The target was an aldehyde-activating protein from Caballeronia: MNQPLHEGGCACGAVRVRVAGAPKEVNLCHCMTCRRIHGAPFGVYAIFPRDAFAVTGQTVAWASSATGRRHHCPLCGSPVYLAFDGVDEIEVPTGIFDETGLYPPQYEIWCKSAEPWHDAQGRPRFVRGAP

The starting design was a 79-residue minibinder: GIVIIETDDFVYEIDKDGNLTVYDKGNGVTLFFPIKDKNPDALIERVIKAMKIFGLPTEGTREILKKVIKKAKELKKKQ

The two are predicted to dock like this:
Amino acid sequence: MNQPLHEGGCACGAVRVRVAGAPKEVNLCHCMTCRRIHGAPFGVYAIFPRDAFAVTGQTVAWASSATGRRHHCPLCGSPVYLAFDGVDEIEVPTGIFDETGLYPPQYEIWCKSAEPWHDAQGRPRFVRGAP
Amino acid sequence: GIVIIETDDFVYEIDKDGNLTVYDKGNGVTLFFPIKDKNPDALIERVIKAMKIFGLPTEGTREILKKVIKKAKELKKKQ
Repeated sequence: MNQPLHEGGCACGAVRVRVAGAPKEVNLCHCMTCRRIHGAPFGVYAIFPRDAFAVTGQTVAWASSATGRRHHCPLCGSPVYLAFDGVDEIEVPTGIFDETGLYPPQYEIWCKSAEPWHDAQGRPRFVRGAP
Repeated sequence: GIVIIETDDFVYEIDKDGNLTVYDKGNGVTLFFPIKDKNPDALIERVIKAMKIFGLPTEGTREILKKVIKKAKELKKKQ
């Protein structure tokens, strides 16, 4: 039995992604890096095991931390995935999926940077990273 | 260190942390696998399973992966 596949990609179509099965978790991140990378008040990430993720097309990686690599489309700039060296996880911004509604966030992190008008809708909130 | 093995259709790369990538040159598809602390036979099965899930041909891949993993272990022992 094949796991369900969901697809997404960058704004221009040069980079496509596919994910298999359900994510391990979905977070909403208010940190300043996420805000600046997305040009938005926050980012939402679905986290998958590495072997549940495939990417088609070339990306450019930016070392956002000692081990973190943020990948984006070299043509349109869309962020498409985030990986950490040695960690069995790929984080995919949920806004790039072709279908909406797939991955509601389950909790929020770095809430010290949250916009004052933001409504967490009862989701657990963490001032910094989740425990 | 980094191990890179290229065939006509694929590039297999293992980084210094023991993470494996498999790149399908014809389709432009990249897959990612952690191999740290993994049984080699279990890793090979994970790679084959993922390749099938994402529609990549798997013929000959087991033999190549055995070679890739063996080479990575030899280089790590010399460090």

The site lay along the target strand F53 to T56, flanked by R18, Y81 and loops carrying R50, D51, D85 and D88. The binder's fourth strand paired with it through backbone hydrogen bonds, and its first helix lay alongside. All structures and binding effects were computed, not measured. Mutations refer to the binder, and the parent is the best design at each step.

## Mutant 1

T30S+F32N+I35V+N39D altered T30, backbone-paired with target V55, F32, which lay against target R50, F53, V55 and Y81, and two noncontacting residues. Predicted affinity was essentially unchanged, and the parent stayed. S30 kept the pairing, while binder N32 and N19 hydrogen-bonded to target R50, perhaps offsetting the lost aromatic packing.

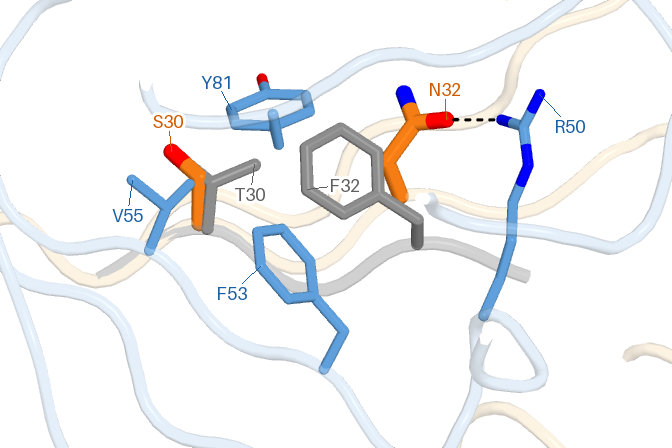
F32N and T30S near target R50, F53, V55 and Y81, with old side chains gray, new ones orange and target residues blue. Here and below, any dashes link polar atoms that lie close in one sampled model; the text follows the consensus of the predictions, so the two can differ.

## Mutant 2

T30S+P34L combined the same serine with replacement of a proline resting on target R50 and D88. It was predicted to strengthen binding and became the parent. L34 lay along target G86, V87 and D88, while target R50 lost contact with binder F32 and hydrogen-bonded to binder N19. Since S30 simply preserved the pairing, leucine's reach along the loop was the likelier cause.

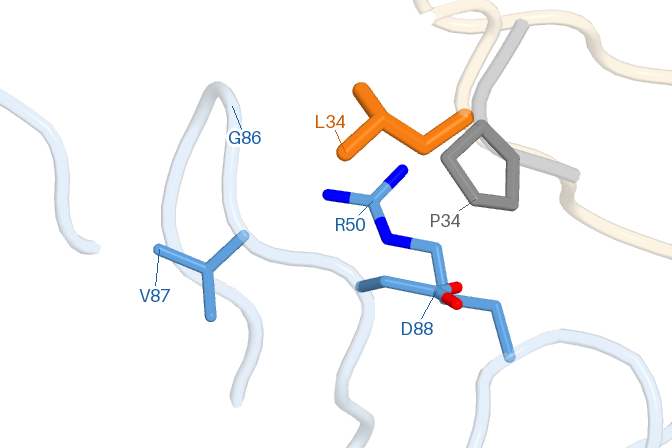
P34L beside target R50, G86, V87 and D88.

## Mutant 3

F32Y+F33L+A50Q+F54Y changed F32, both residues packed against target D51 (F33 and A50), and F54, which covered target R18, A52, F53 and A54. Predicted affinity fell sharply. No reliable complex emerged, possibly because the larger, more polar side chains fitted poorly.

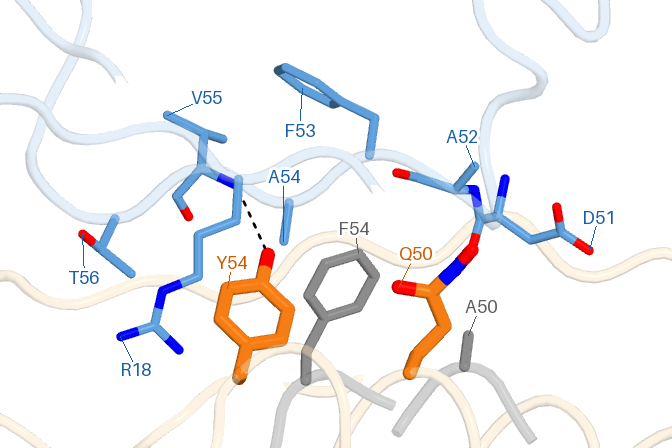
F54Y and A50Q near target R18 and D51 to T56.

## Mutant 4

F32L+F33H+A42E+K73E replaced the rings facing target F53, V55, Y81 and D51, plus two noncontacting helix residues. It was predicted to weaken binding. H33 hydrogen-bonded to target D51, but L32 no longer reached target V55 and binder R46 lost its salt bridge to target D88. The losses apparently outweighed the new bond.

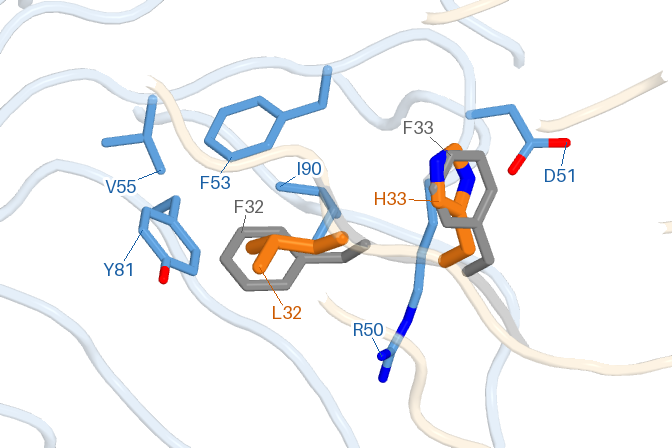
F32L and F33H near target D51, F53, V55 and Y81.

## Mutant 5

P40M+A50S changed a proline outside the interface and the alanine against target D51. Predicted affinity held steady, and neither mutation was kept. S50 added a hydrogen bond to that aspartate's backbone, perhaps only repaying the cost of removing water from the hydroxyl.

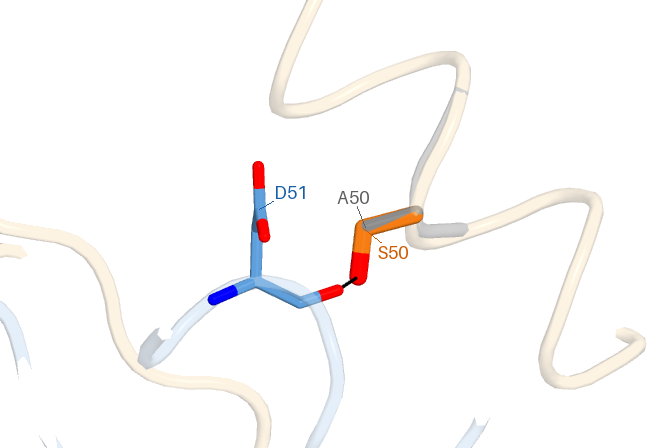
A50S beside target D51.

## Mutant 6

S30D+F32M+R46Y+A50L altered two strand residues contacting target V55, the arginine bridging target D51 and D88, and the alanine against D51. Binding was predicted to weaken greatly. The binder could not be placed reliably; removing positive charge and adding bulk beside target D51 may have contributed.

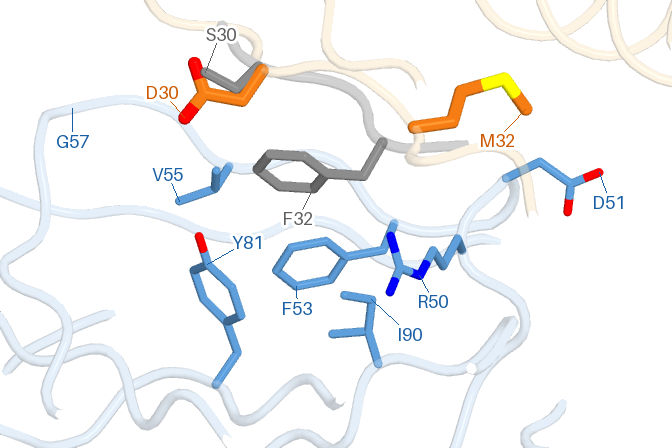
F32M and S30D, overlaid on the parent's pose, near target F53, V55, G57 and Y81.

## Mutant 7

L31V+K36Q shortened the leucine on target A54 and neutralized a lysine grazing target D88. Predicted affinity fell. V31 still met A54, and Q36 brushed target G86 and D88, so the contacts did not explain the loss.

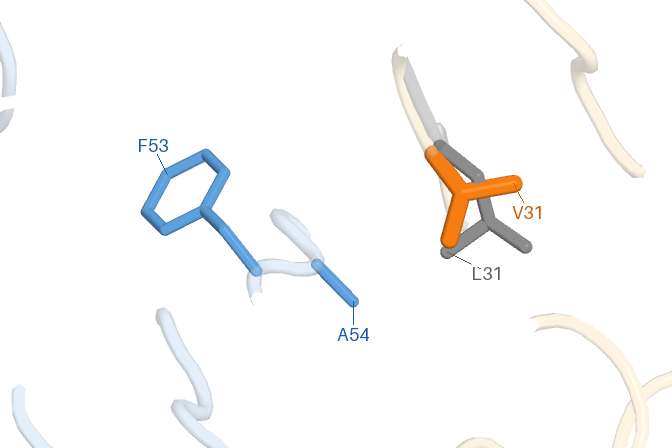
L31V beside target F53 and A54.

## Mutant 8

S30K+F33W+I53Y+F54L changed residues touching target V55, D51, M1 and the patch around R18, respectively. The combination was predicted to impair binding severely. With no dependable structure, crowding by the larger residues could not be distinguished from loss of the F54 ring.

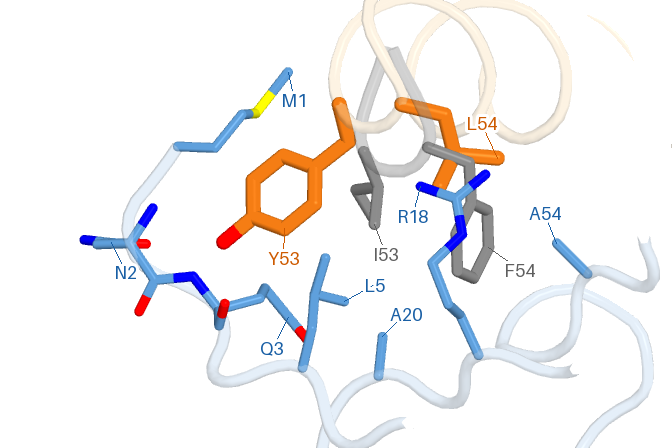
F54L and I53Y, overlaid on the parent's pose, near target M1, L5, R18 and A54.

## Mutant 9

N27A+L34F+K52M+I53L replaced N27, which grazed target T56, L34 on target G86 to D88, and two residues near target M1. Predicted affinity was about the same, so the parent remained. L53 reached target L5 and A20, perhaps balancing losses that included F34 missing target V87 and binder R46 releasing target D88.

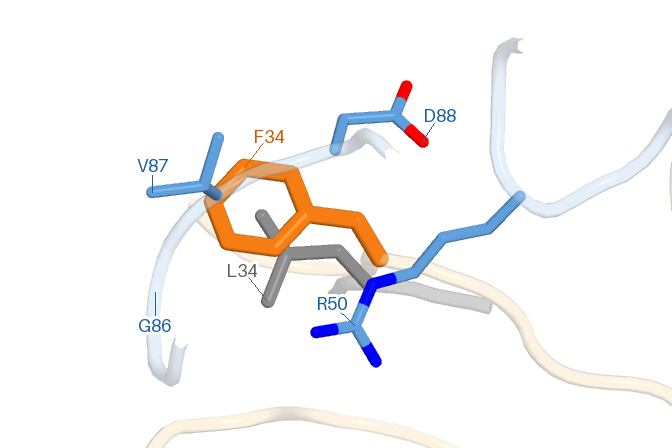
L34F beside target R50, G86, V87 and D88.

## Mutant 10

V29A+F33I trimmed the side chains resting on target T56 and D51. Predicted affinity dropped steeply. No trustworthy binding mode remained, suggesting that backbone pairing needed support from side-chain packing.

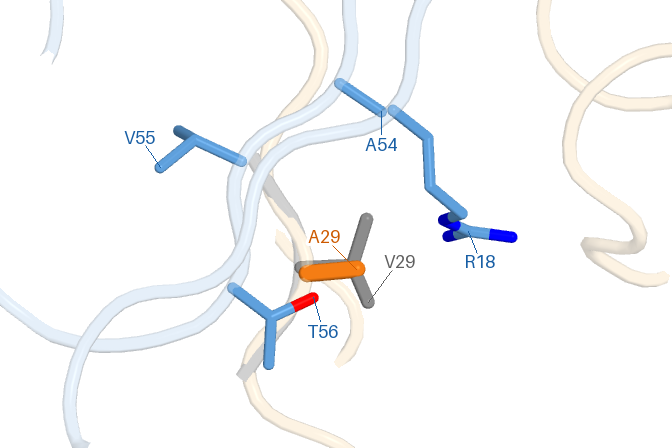
V29A near target R18, A54, V55 and T56.

## Mutant 11

F10D+S30I+F54M+L75K charged two hydrophobic positions outside the interface and altered the partners of target V55 and R18. It was predicted to weaken binding markedly. The complex was uncertain; the new charges may have disturbed the binder's fold, or methionine may have substituted poorly for the ring.

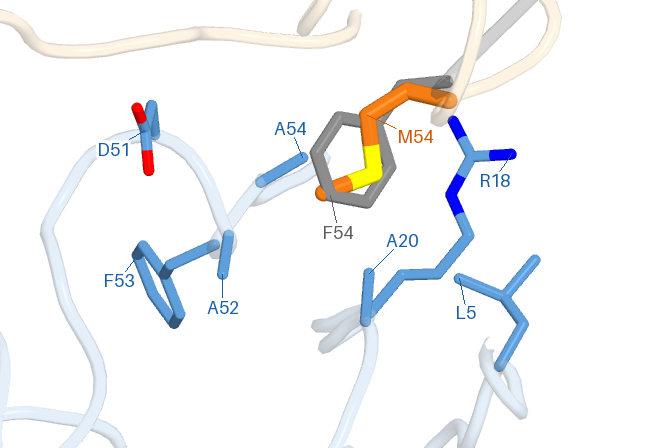
F54M near target R18, A52, F53 and A54.

## Mutant 12

L34F+R46K changed the leucine on target G86 to D88 and the arginine bridging target D51 and D88. Predicted affinity scarcely moved, and the parent stood. F34 again touched G86 and D88, while K46 lay against D51 without either salt bridge, suggesting that those bridges were dispensable with a positive charge still nearby.

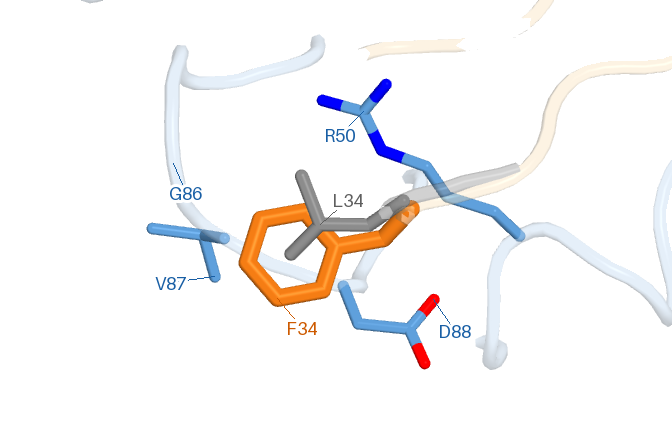
L34F near target G86, V87 and D88.

## Mutant 13

N27P+F33Y+K52E+F54L altered glancing contacts with target T56 and M1 and the rings on target D51 and R18. A large fall in predicted affinity followed. No reliable arrangement was found, as with earlier mutants that replaced both rings.

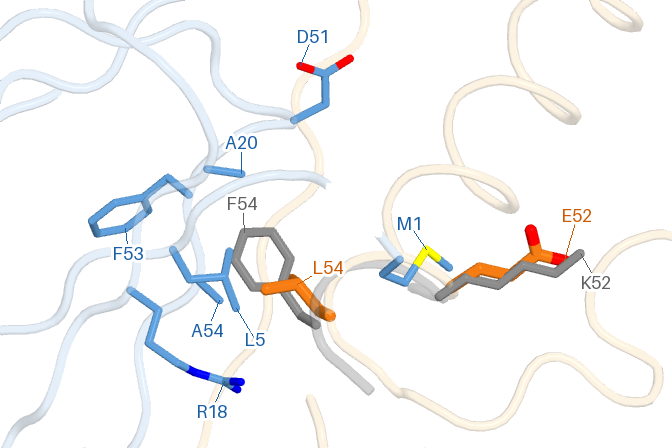
F54L and K52E, overlaid on the parent's pose, near target M1, R18, F53 and A54.

## Mutant 14

R46Q+F54L removed the charge facing target D51 and D88 and the ring beside target R18. This pair was predicted to impair binding greatly. Its placement was uncertain; leucine probably could not cover the patch as a flat ring did, although the lost charge may also have mattered.

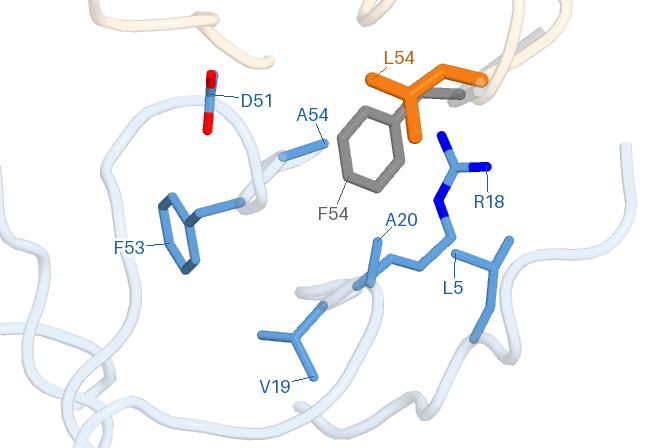
F54L, overlaid on the parent's pose, near target R18, F53 and A54.

## Mutant 15

D17N+I35V+D37G+A50S changed an aspartate close to target D85, two noncontacting loop residues and the alanine on target D51. Predicted affinity rose, making this the new parent. N17 settled against D85, S50 hydrogen-bonded to the D51 backbone, and binder K38 gained a salt bridge to target D88, though L34 left target V87. Because A50S and I35V had appeared in neutral mutants, reduced repulsion from the acidic loop was a plausible cause, but no mutation was tested alone.

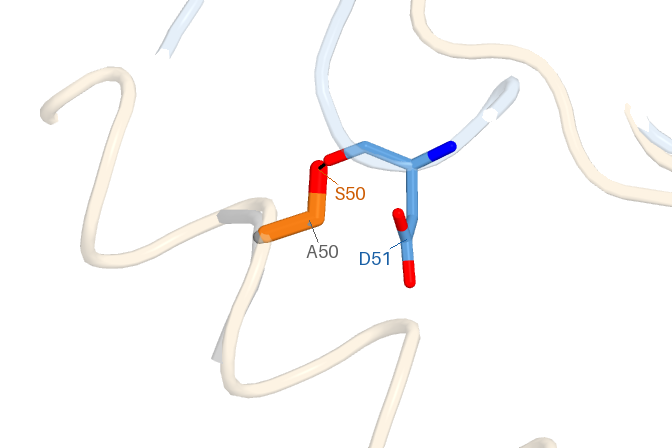
A50S next to target D51.

## Mutant 16

S30T+F33M+L34A+F54M restored threonine opposite target V55 and replaced side chains covering target D51, G86, D88 and the R18 patch. Predicted affinity fell far below the new parent's. No credible complex formed, perhaps because flexible methionines and a small alanine could not reproduce the packing.

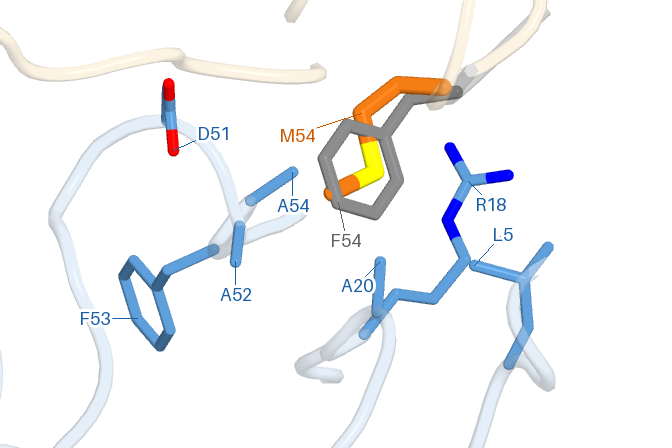
F54M beside target R18 and D51 to A54.

## Mutant 17

N19E+R46Y replaced the asparagine hydrogen-bonded to target R50 and the arginine bridging target D51 and D88. Binding was predicted to weaken. E19 formed a salt bridge with R50, but Y46 only skimmed D51. The new ion pair apparently could not compensate for making the binder more negative at an acidic site.

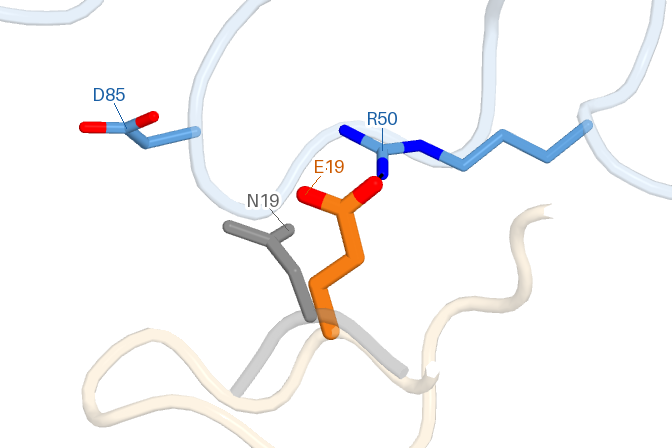
N19E near target R50 and D85.

## Mutant 18

F32Q+S50T changed the ring on target F53, V55 and Y81 and the serine bonded to target D51. It was predicted to impair binding. T50 kept the serine's contacts, whereas Q32 retained only Y81, adding a hydrogen bond to it, and binder K38 lost its bridge to target D88. Unlike N32 earlier, Q32 made no bond to target R50, so the lost packing may have gone uncompensated.

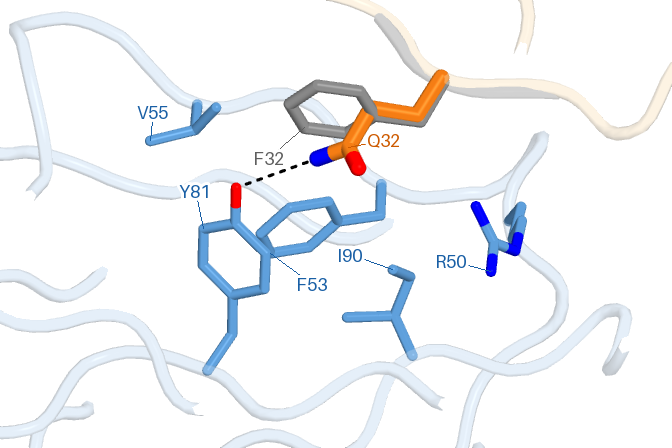
F32Q near target R50, F53, V55 and Y81.

## Mutant 19

F32L+F33E replaced the adjacent rings on target F53, V55, Y81 and D51. Predicted affinity fell drastically. No dependable structure resulted, but a glutamate beside target D51 would plausibly add repulsion to the loss of packing.

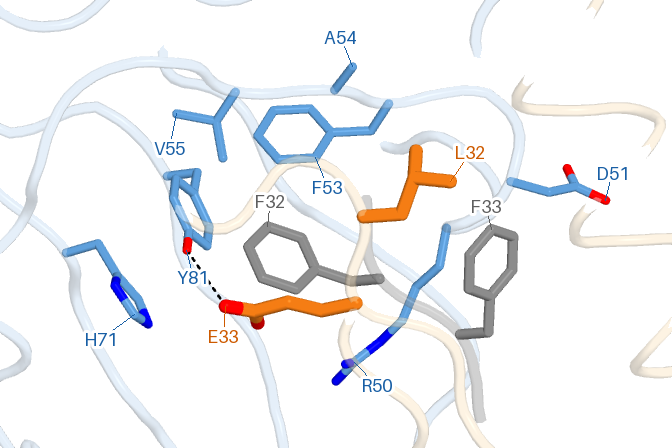
F32L and F33E near target D51, F53, V55 and Y81.

## The final design

Mutant 15 was the best overall, carrying D17N+T30S+P34L+I35V+D37G+A50S, and was predicted to bind far better than the starting design.

Its sequence was: GIVIIETDDFVYEIDKNGNLTVYDKGNGVSLFFLVKGKNPDALIERVIKSMKIFGLPTEGTREILKKVIKKAKELKKKQ

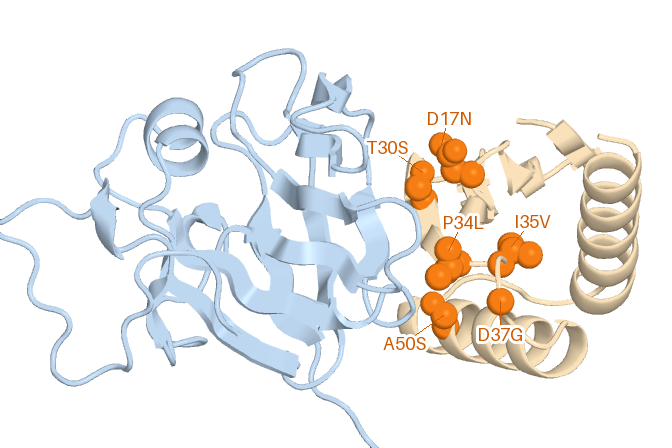
The final complex, with the target pale blue, the binder pale orange and side chains differing from the start as orange spheres.

The predictions favored a binder strand paired through positions 28 and 30 with target G57 and V55, supported by hydrophobic side chains at 29 and 31 and phenylalanines at 32, 33 and, on the helix, 54. Every mutant replacing F33 or F54 fared worse, though always alongside other mutations; replacement of F32 was tolerated only in the asparagine mutant. Leucine suited position 34, with phenylalanine also accepted.

Near target D51, D85 and D88, the predictions favored a neutral residue at binder position 17, positive charges at 38 and 46, and a small alanine or serine at 50. They argued against adding acids near these loops, putting bulk at 50, or assuming that a new hydrogen bond would repay the loss of an aromatic ring.